# A nanobody against a Chloroflexota pentapeptide repeat protein

The binder covers a surface made of loops on a pentapeptide repeat-containing protein from Chloroflexota, where aromatic and aliphatic side chains lie among polar and charged ones. The target sequence may be a single domain of the protein. All structures and outcomes here, including every statement about binding, come from computation rather than experiment.

Target: MTTVLITACGPNYDAINGCEIDAKTKCPKVDLSEAVLIEANLSQGDLSGANLSQTDLSGANLIYTDLREANLTDANLTGADLMGADLRDANLTRTNLTGAGYNKFTQFPEGFDVKEAGMSWNGGTAAK

Starting nanobody (VHH): QVQLQESGGGLVQAGGSLRLSCTASGRTFNILENGWFRQAPGKDREFVAAIDLIRGKTDNAGSVKGRFTISRDNAKNTVYLQMNSLKPEDTAVYYCAAFAADLENPGNFSYYWGQGTQVTVSS

In silico complex, binder last:
């Protein structure tokens, strides 16, 4: 009865501050602070320089999303999928990344420690 | 769904070269990565090389850096692994992988695997 959406790429959200919440969106520097974007599909999007502070992105699809220089301070990314995402120069202060997925092409800010953040490797080694 | 077919394996003497090919067919759009993994007898499957189709970046395992080169022919939906200066420790079954959209659940991405091709390097 509580069935995963069978045809959609996650929940549909209305645009926020002119930014369509969908795959391949182009919203550099957009203000999405405090938005509730649980399980949103933002894969392959441009969110470079976006304000994502205090945003709930738990379970979001951020595969190959450009998050360079984004502000993710206090954001919830629990269980989000960040495979191939670009987080260089992002602010990850107090960002909850527990269980968030990453792979060899995910790029992190200098000095970031994926193990301390509780992130989960998804780079095709599930059989190990 | 994506279907992968490897070719180019075989027996080669140490110091020799081989080129592996992996052709994708079926629903092939939305492939984001291609890669090669290998598994030697009695060992776990290990990463060899990968290419990011969105940004063009490549990554190689340290043990093959400088000897193996991954490349892609987009027109043929084919990824290649050029293996030079082969060593007996490169003996393994080589598996092609693709990271691609799940046709039945759009928005989800999964790894898809080929059947593997044997590479044997004799001393």

Residues are numbered sequentially along each chain, without an antibody numbering scheme. At the start, the binder's CDR1 and CDR2 loops gather around target Y64 and F105, while CDR3 lies over target I63 and M83. Each mutant is compared with the reference, the best design up to that point.

## The CDR2 edge near target G84

Changing R to K at position 55, in CDR2, makes the modelled interaction weaker. The arginine rests against target Y64 and hydrogen bonds to the backbone of target G84, whereas the lysine bonds to target Q107 instead. The charge is preserved, so the loss probably reflects arginine's flat, branched tip. R55 stays.

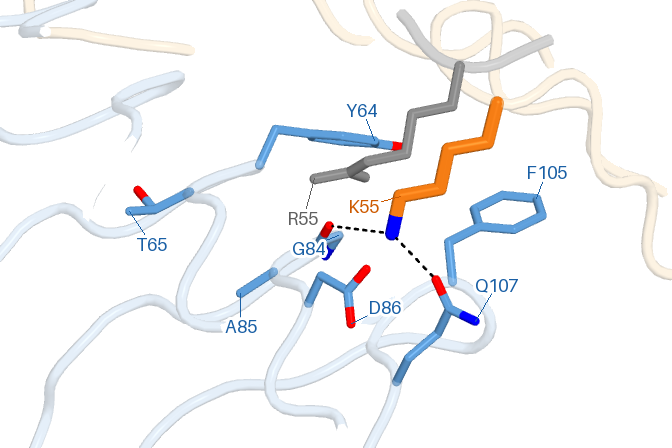
R to K at position 55 near target Y64, G84 and Q107, with the old side chain gray, the new one orange and target residues blue. Here and below, any dashes link polar atoms that lie close in one sampled model; the text counts only contacts that most of the models share.

## CDR3 near target C9 and N41

With P to L at position 106, in CDR3, the mutant ranks level with the reference. Neither residue keeps a steady contact with the target, so the larger hydrophobic side chain apparently finds nothing to cover. Proline is retained.

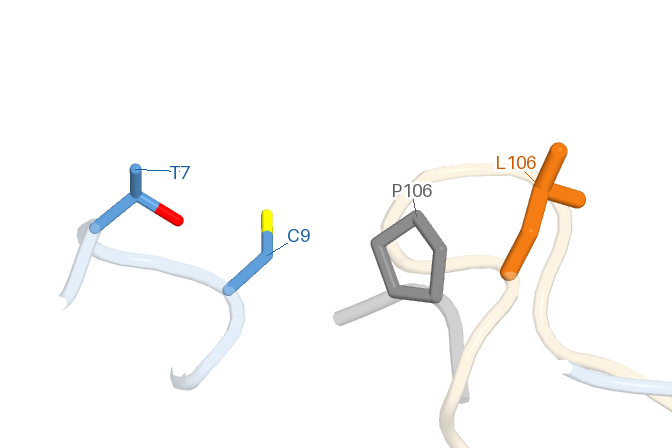
P to L at position 106, with target T7 and C9.

Next along the loop, G to N at position 107 ranks higher. Glycine offers only a backbone hydrogen bond to target N61. Asparagine keeps it, lies against target N41, and adds hydrogen bonds to N41 and the backbone of target C9. A small amide seems well suited to this polar patch, and the mutant becomes the reference.

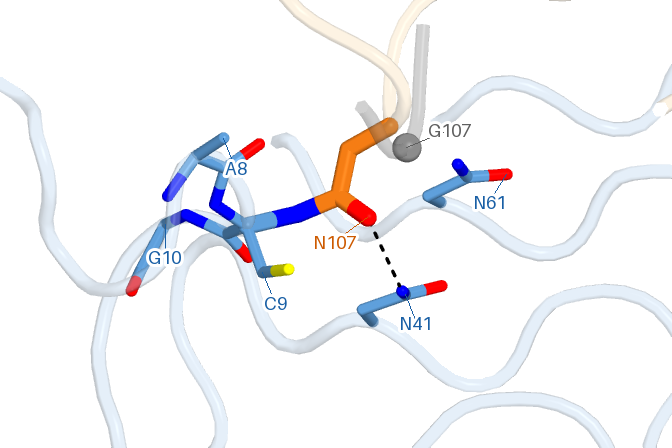
G to N at position 107, with target C9, N41 and N61.

Substituting N to D at position 107 leaves the modelled interaction essentially unchanged. The similarly shaped aspartate maintains the contacts with target N41 and N61 but lacks the bond to the C9 backbone, which suggests that this bond is dispensable. The reference keeps N107.

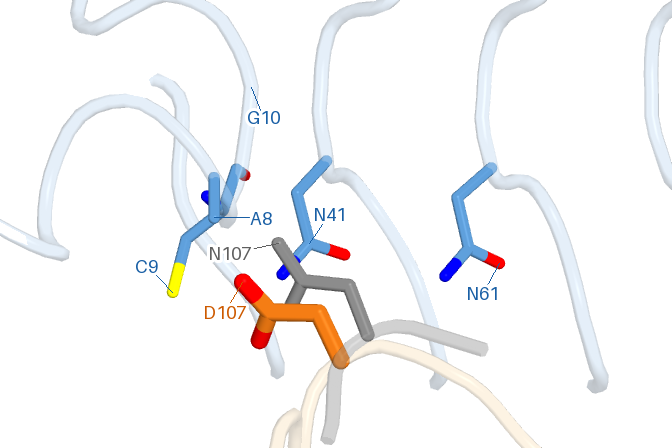
N to D at position 107, with target C9, N41 and N61.

## CDR1 and CDR2, from target K24 to F105

The modelled interaction gets stronger with N to E at position 30, in CDR1. Asparagine only grazes target Q44, while the longer, negatively charged glutamate forms a salt bridge with target K24, the likely source of the gain. CDR3 also adjusts: binder F109 meets target S43, and binder N107 trades its bonds to target N41 and N61 for a side-chain bond to N61. E30 is carried forward.

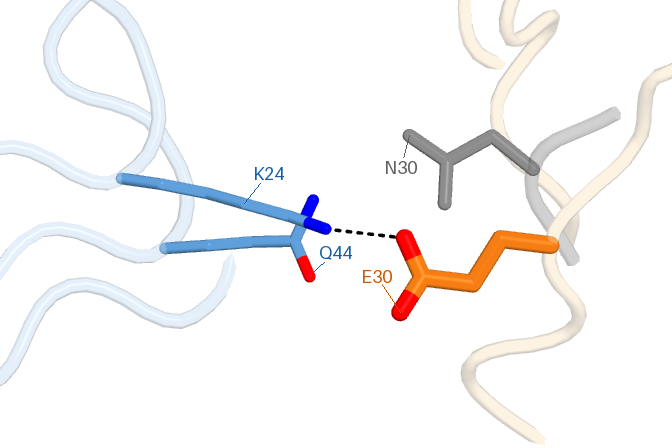
N to E at position 30, with target K24 and Q44.

A mutant carrying D to N at position 52, in CDR2, ranks lower. Both residues sit against target Y64 and F105, and binder D59 even gains contact with target K104. The contacts do not explain the decline, and D52 remains.

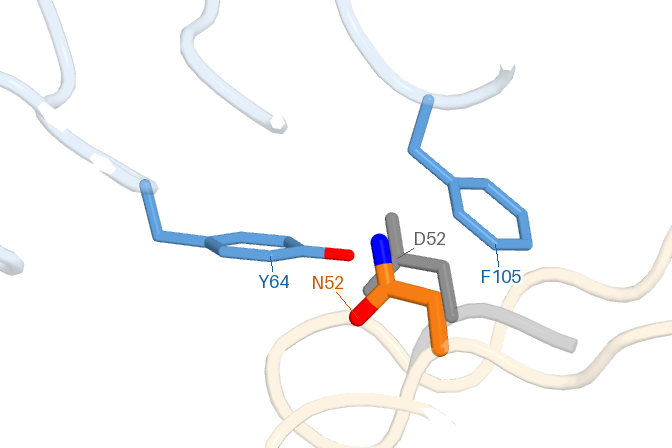
D to N at position 52, with target Y64 and F105.

Back in CDR1, E to Y at position 33 ranks far lower. The glutamate hydrogen bonds to target Y64 and N103 while fitting against Y64 and F105. With tyrosine, the binder cannot be placed reliably, so its new contacts are unknown. A bulky ring plausibly cannot fit this space or reproduce the carboxylate's bonds, and the substitution is discarded.

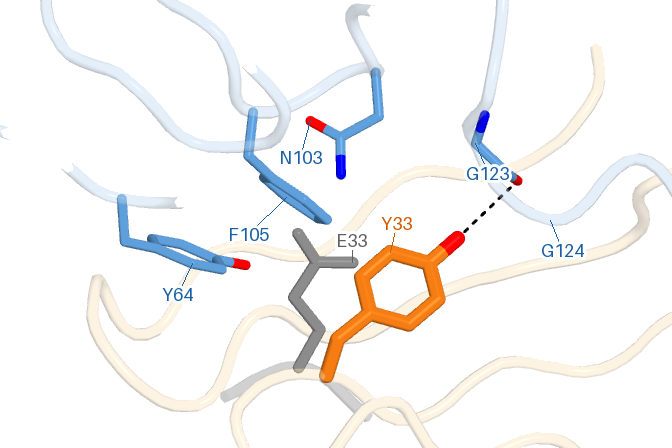
E to Y at position 33, with target Y64, N103 and F105.

Replacing K with F at position 57, in CDR2, strengthens the modelled interaction. Lysine touches target F105, and phenylalanine lies against both F105 and target Q107, probably giving this aromatic patch a better hydrophobic partner. Nearby, binder R55 leaves target Y64 and forms a salt bridge with target D86, although this brings it near the like charge of target R88. Binder N107 also switches its hydrogen bond from target N61 back to N41. Any of these shifts may contribute, and F57 joins the reference.

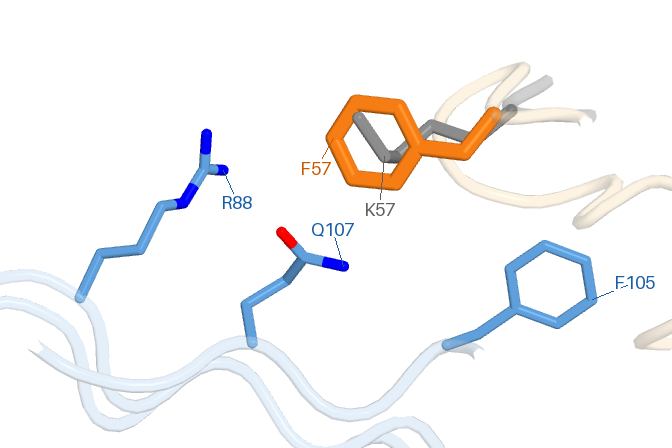
K to F at position 57, with target R88, F105 and Q107.

In this new background, R to G at position 55 ranks lower. The arginine now bonds to the backbone of target G84 and F105 as well as pairing with D86, and glycine has no lasting contact. Elsewhere, binder F47 loses target K104 and binder W113 meets target M1. Removing the charge near target R88 apparently does not repay the lost bonds, so R55 is kept.

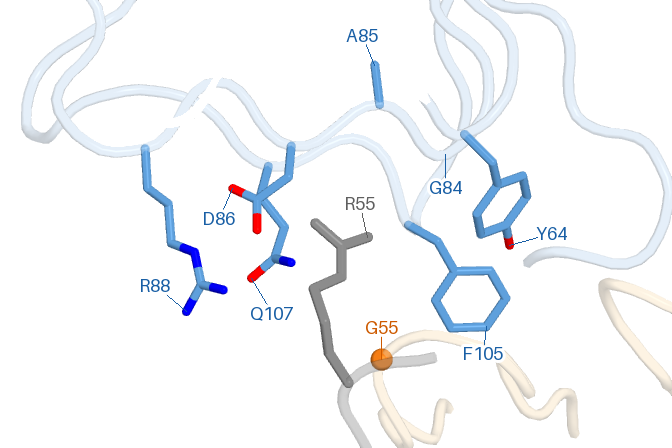
R to G at position 55, with target G84, D86, R88 and F105.

## The CDR3 margin near target K24

The ranking hardly moves with L to E at position 103, in CDR3. Leucine brushes target K24, but glutamate makes no steady contact, so the added charge finds no salt bridge. Binder Y111 and N107 gain hydrogen bonds to target N103 and N61 respectively, while N107 and F109 ease away from target N41 and S43. The leucine stays.

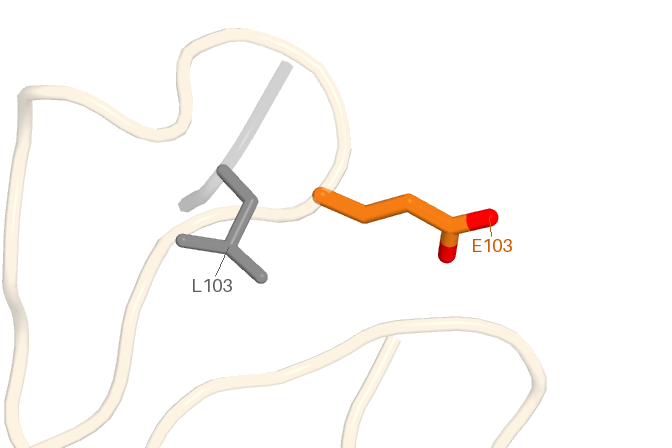
L to E at position 103, with the old binder laid onto the new pose and no target residue close enough to be drawn.

## Around target Y64 and D86

In CDR1, L to R at position 32 ranks far lower. Leucine provides a nonpolar surface for the ring of target Y64, and the arginine mutant yields no trustworthy binding arrangement. A long, charged side chain probably suits this spot poorly, although no specific clash can be identified. L32 is retained.

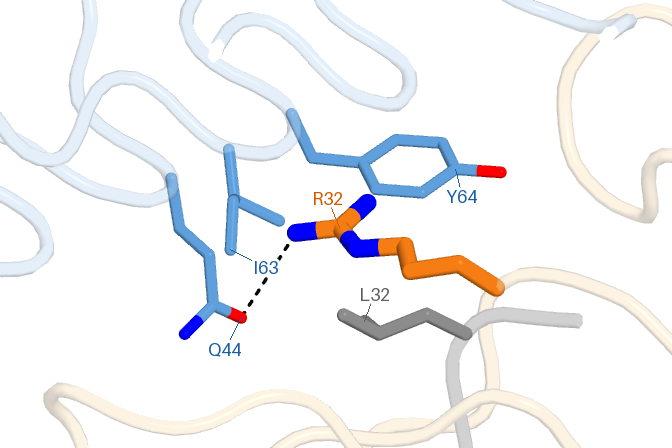
L to R at position 32, with target Q44, I63 and Y64.

The modelled interaction weakens with R to L at position 55. Leucine only skims target D86 and R88, and cannot supply arginine's salt bridge or its bonds to the target backbone. Binder N107 regains a bond to target N61, but the reference stands. Taken with lysine and glycine, this suggests that position 55 benefits from arginine's combination of reach and hydrogen bond donors.

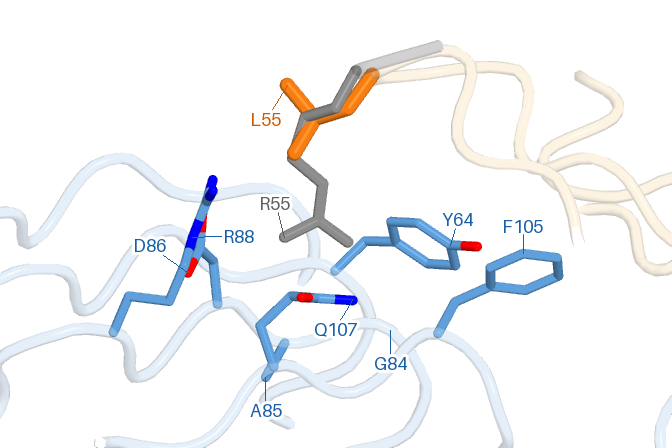
R to L at position 55, with target G84, D86, R88 and F105.

## CDR3 near target A23

For P to D at position 106, the modelled interaction is about as strong as before. In the current reference, proline lies at the fringe of target A23, N41 and S43. Aspartate settles against A23 and hydrogen bonds to N41, while binder F109 reaches target Q44. However, binder N107 loses its own bond to N41, so the substitution may simply exchange one partner for another. P106 remains.

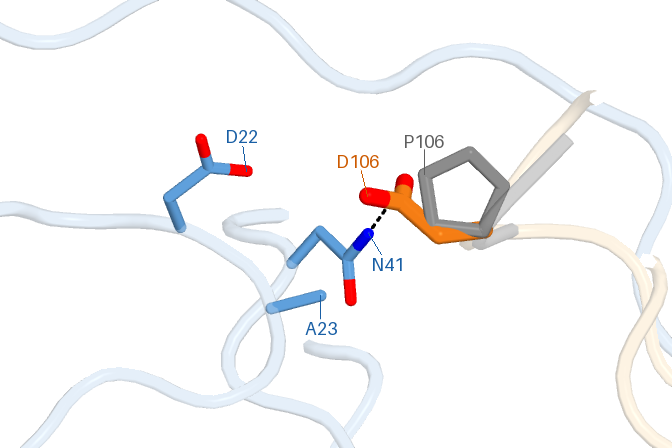
P to D at position 106, with target D22, A23 and N41.

## CDR1 between target Y64, N103 and F105

Shortening E to D at position 33 makes the modelled interaction much weaker. Aspartate still hydrogen bonds to target Y64 and N103 and touches F105, but it no longer fits closely against Y64. Binder Y111 gains contact with target G123. The contact changes are small for so large a drop, which may mean that glutamate's extra methylene is needed for both packing and bond geometry. The substitution is not kept.

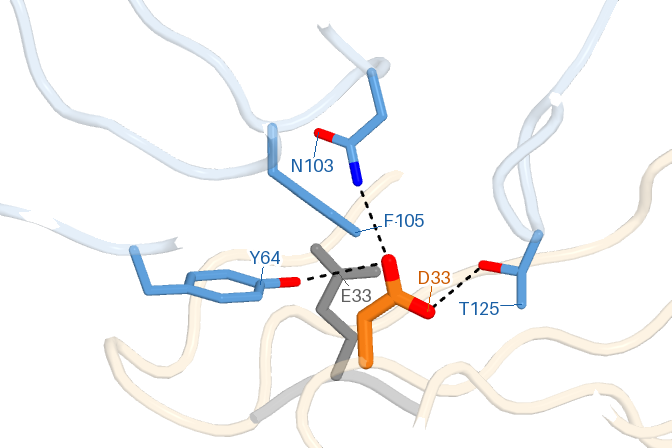
E to D at position 33, with target Y64, N103 and F105.

The mutant with E to M at position 33 ranks far below the reference. Methionine has a similar length and still touches target F105, but loses the contact with Y64 and the bonds to Y64 and N103. Binder R55 also moves from target D86 and R88 to Y64, and binder W113 meets target M1. Together, tyrosine, aspartate and methionine suggest that this site needs both glutamate's shape and its carboxylate. E33 stays.

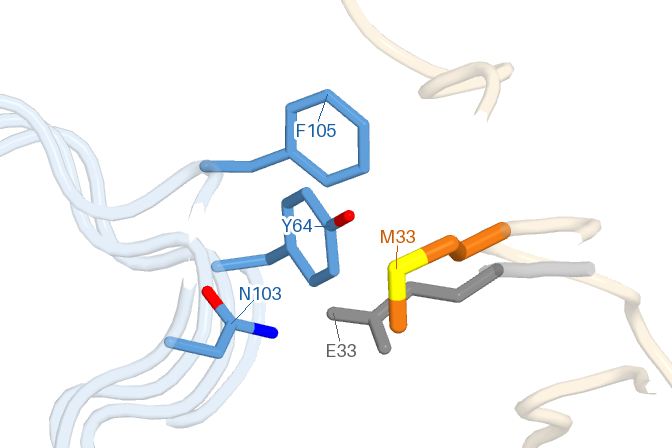
E to M at position 33, with target Y64, N103 and F105.

## CDR3 near target S43 and Q44

With A to R at position 101, in CDR3, the mutant ranks about the same. Alanine makes only glancing contact with target Q44, whereas arginine hydrogen bonds to S43 and Q44. Binder R55 also gains contact with target Y64, and binder N107 bonds to target N61. The new bonds may do little more than offset the cost of immobilizing and desolvating a long side chain. A101 is retained.

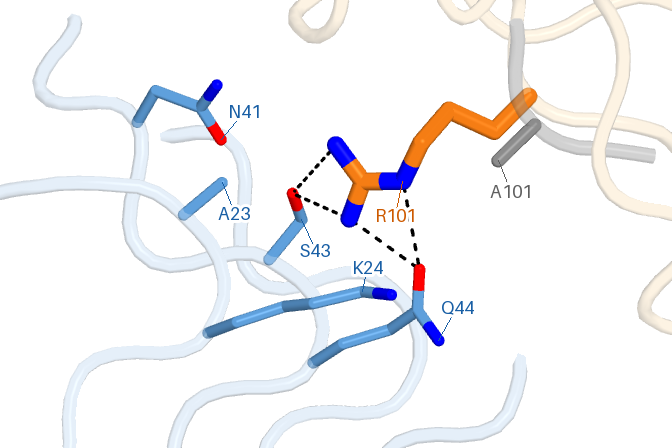
A to R at position 101, with target K24, S43 and Q44.

## The resulting interface

The best design combines N to E at position 30, K to F at position 57 and G to N at position 107. It ranks far higher than the start, and its interface is predicted with confidence.

Final nanobody: QVQLQESGGGLVQAGGSLRLSCTASGRTFEILENGWFRQAPGKDREFVAAIDLIRGFTDNAGSVKGRFTISRDNAKNTVYLQMNSLKPEDTAVYYCAAFAADLENPNNFSYYWGQGTQVTVSS

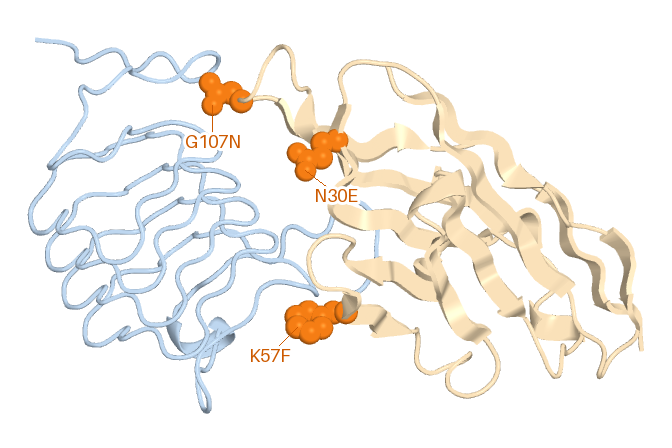
The whole final complex, with the target pale blue, the binder pale orange and the side chains that differ from the start as orange spheres.

The predictions favor a closely fitted center around target Y64, N103 and F105. It calls for glutamate at binder position 33, leucine rather than arginine at 32, and aspartate rather than asparagine at 52. Binder F99, F109 and Y111 cover the neighboring hydrophobic patch at target I63 and M83, although these positions are untested.

Around that center, the predictions favor an acidic side chain at binder position 30 for target K24, an aromatic ring at 57 for target F105 and Q107, and arginine at 55 for target D86 and the nearby backbone. At binder position 107, a small polar residue, asparagine or aspartate, suits target N41. The substitutions tried at binder positions 101, 103 and 106 make little difference, even when they add hydrogen bonds. The changes to avoid, according to the predictions, are replacing binder R55, neutralizing D52 and, above all, placing arginine at 32 or altering the size or polarity of E33.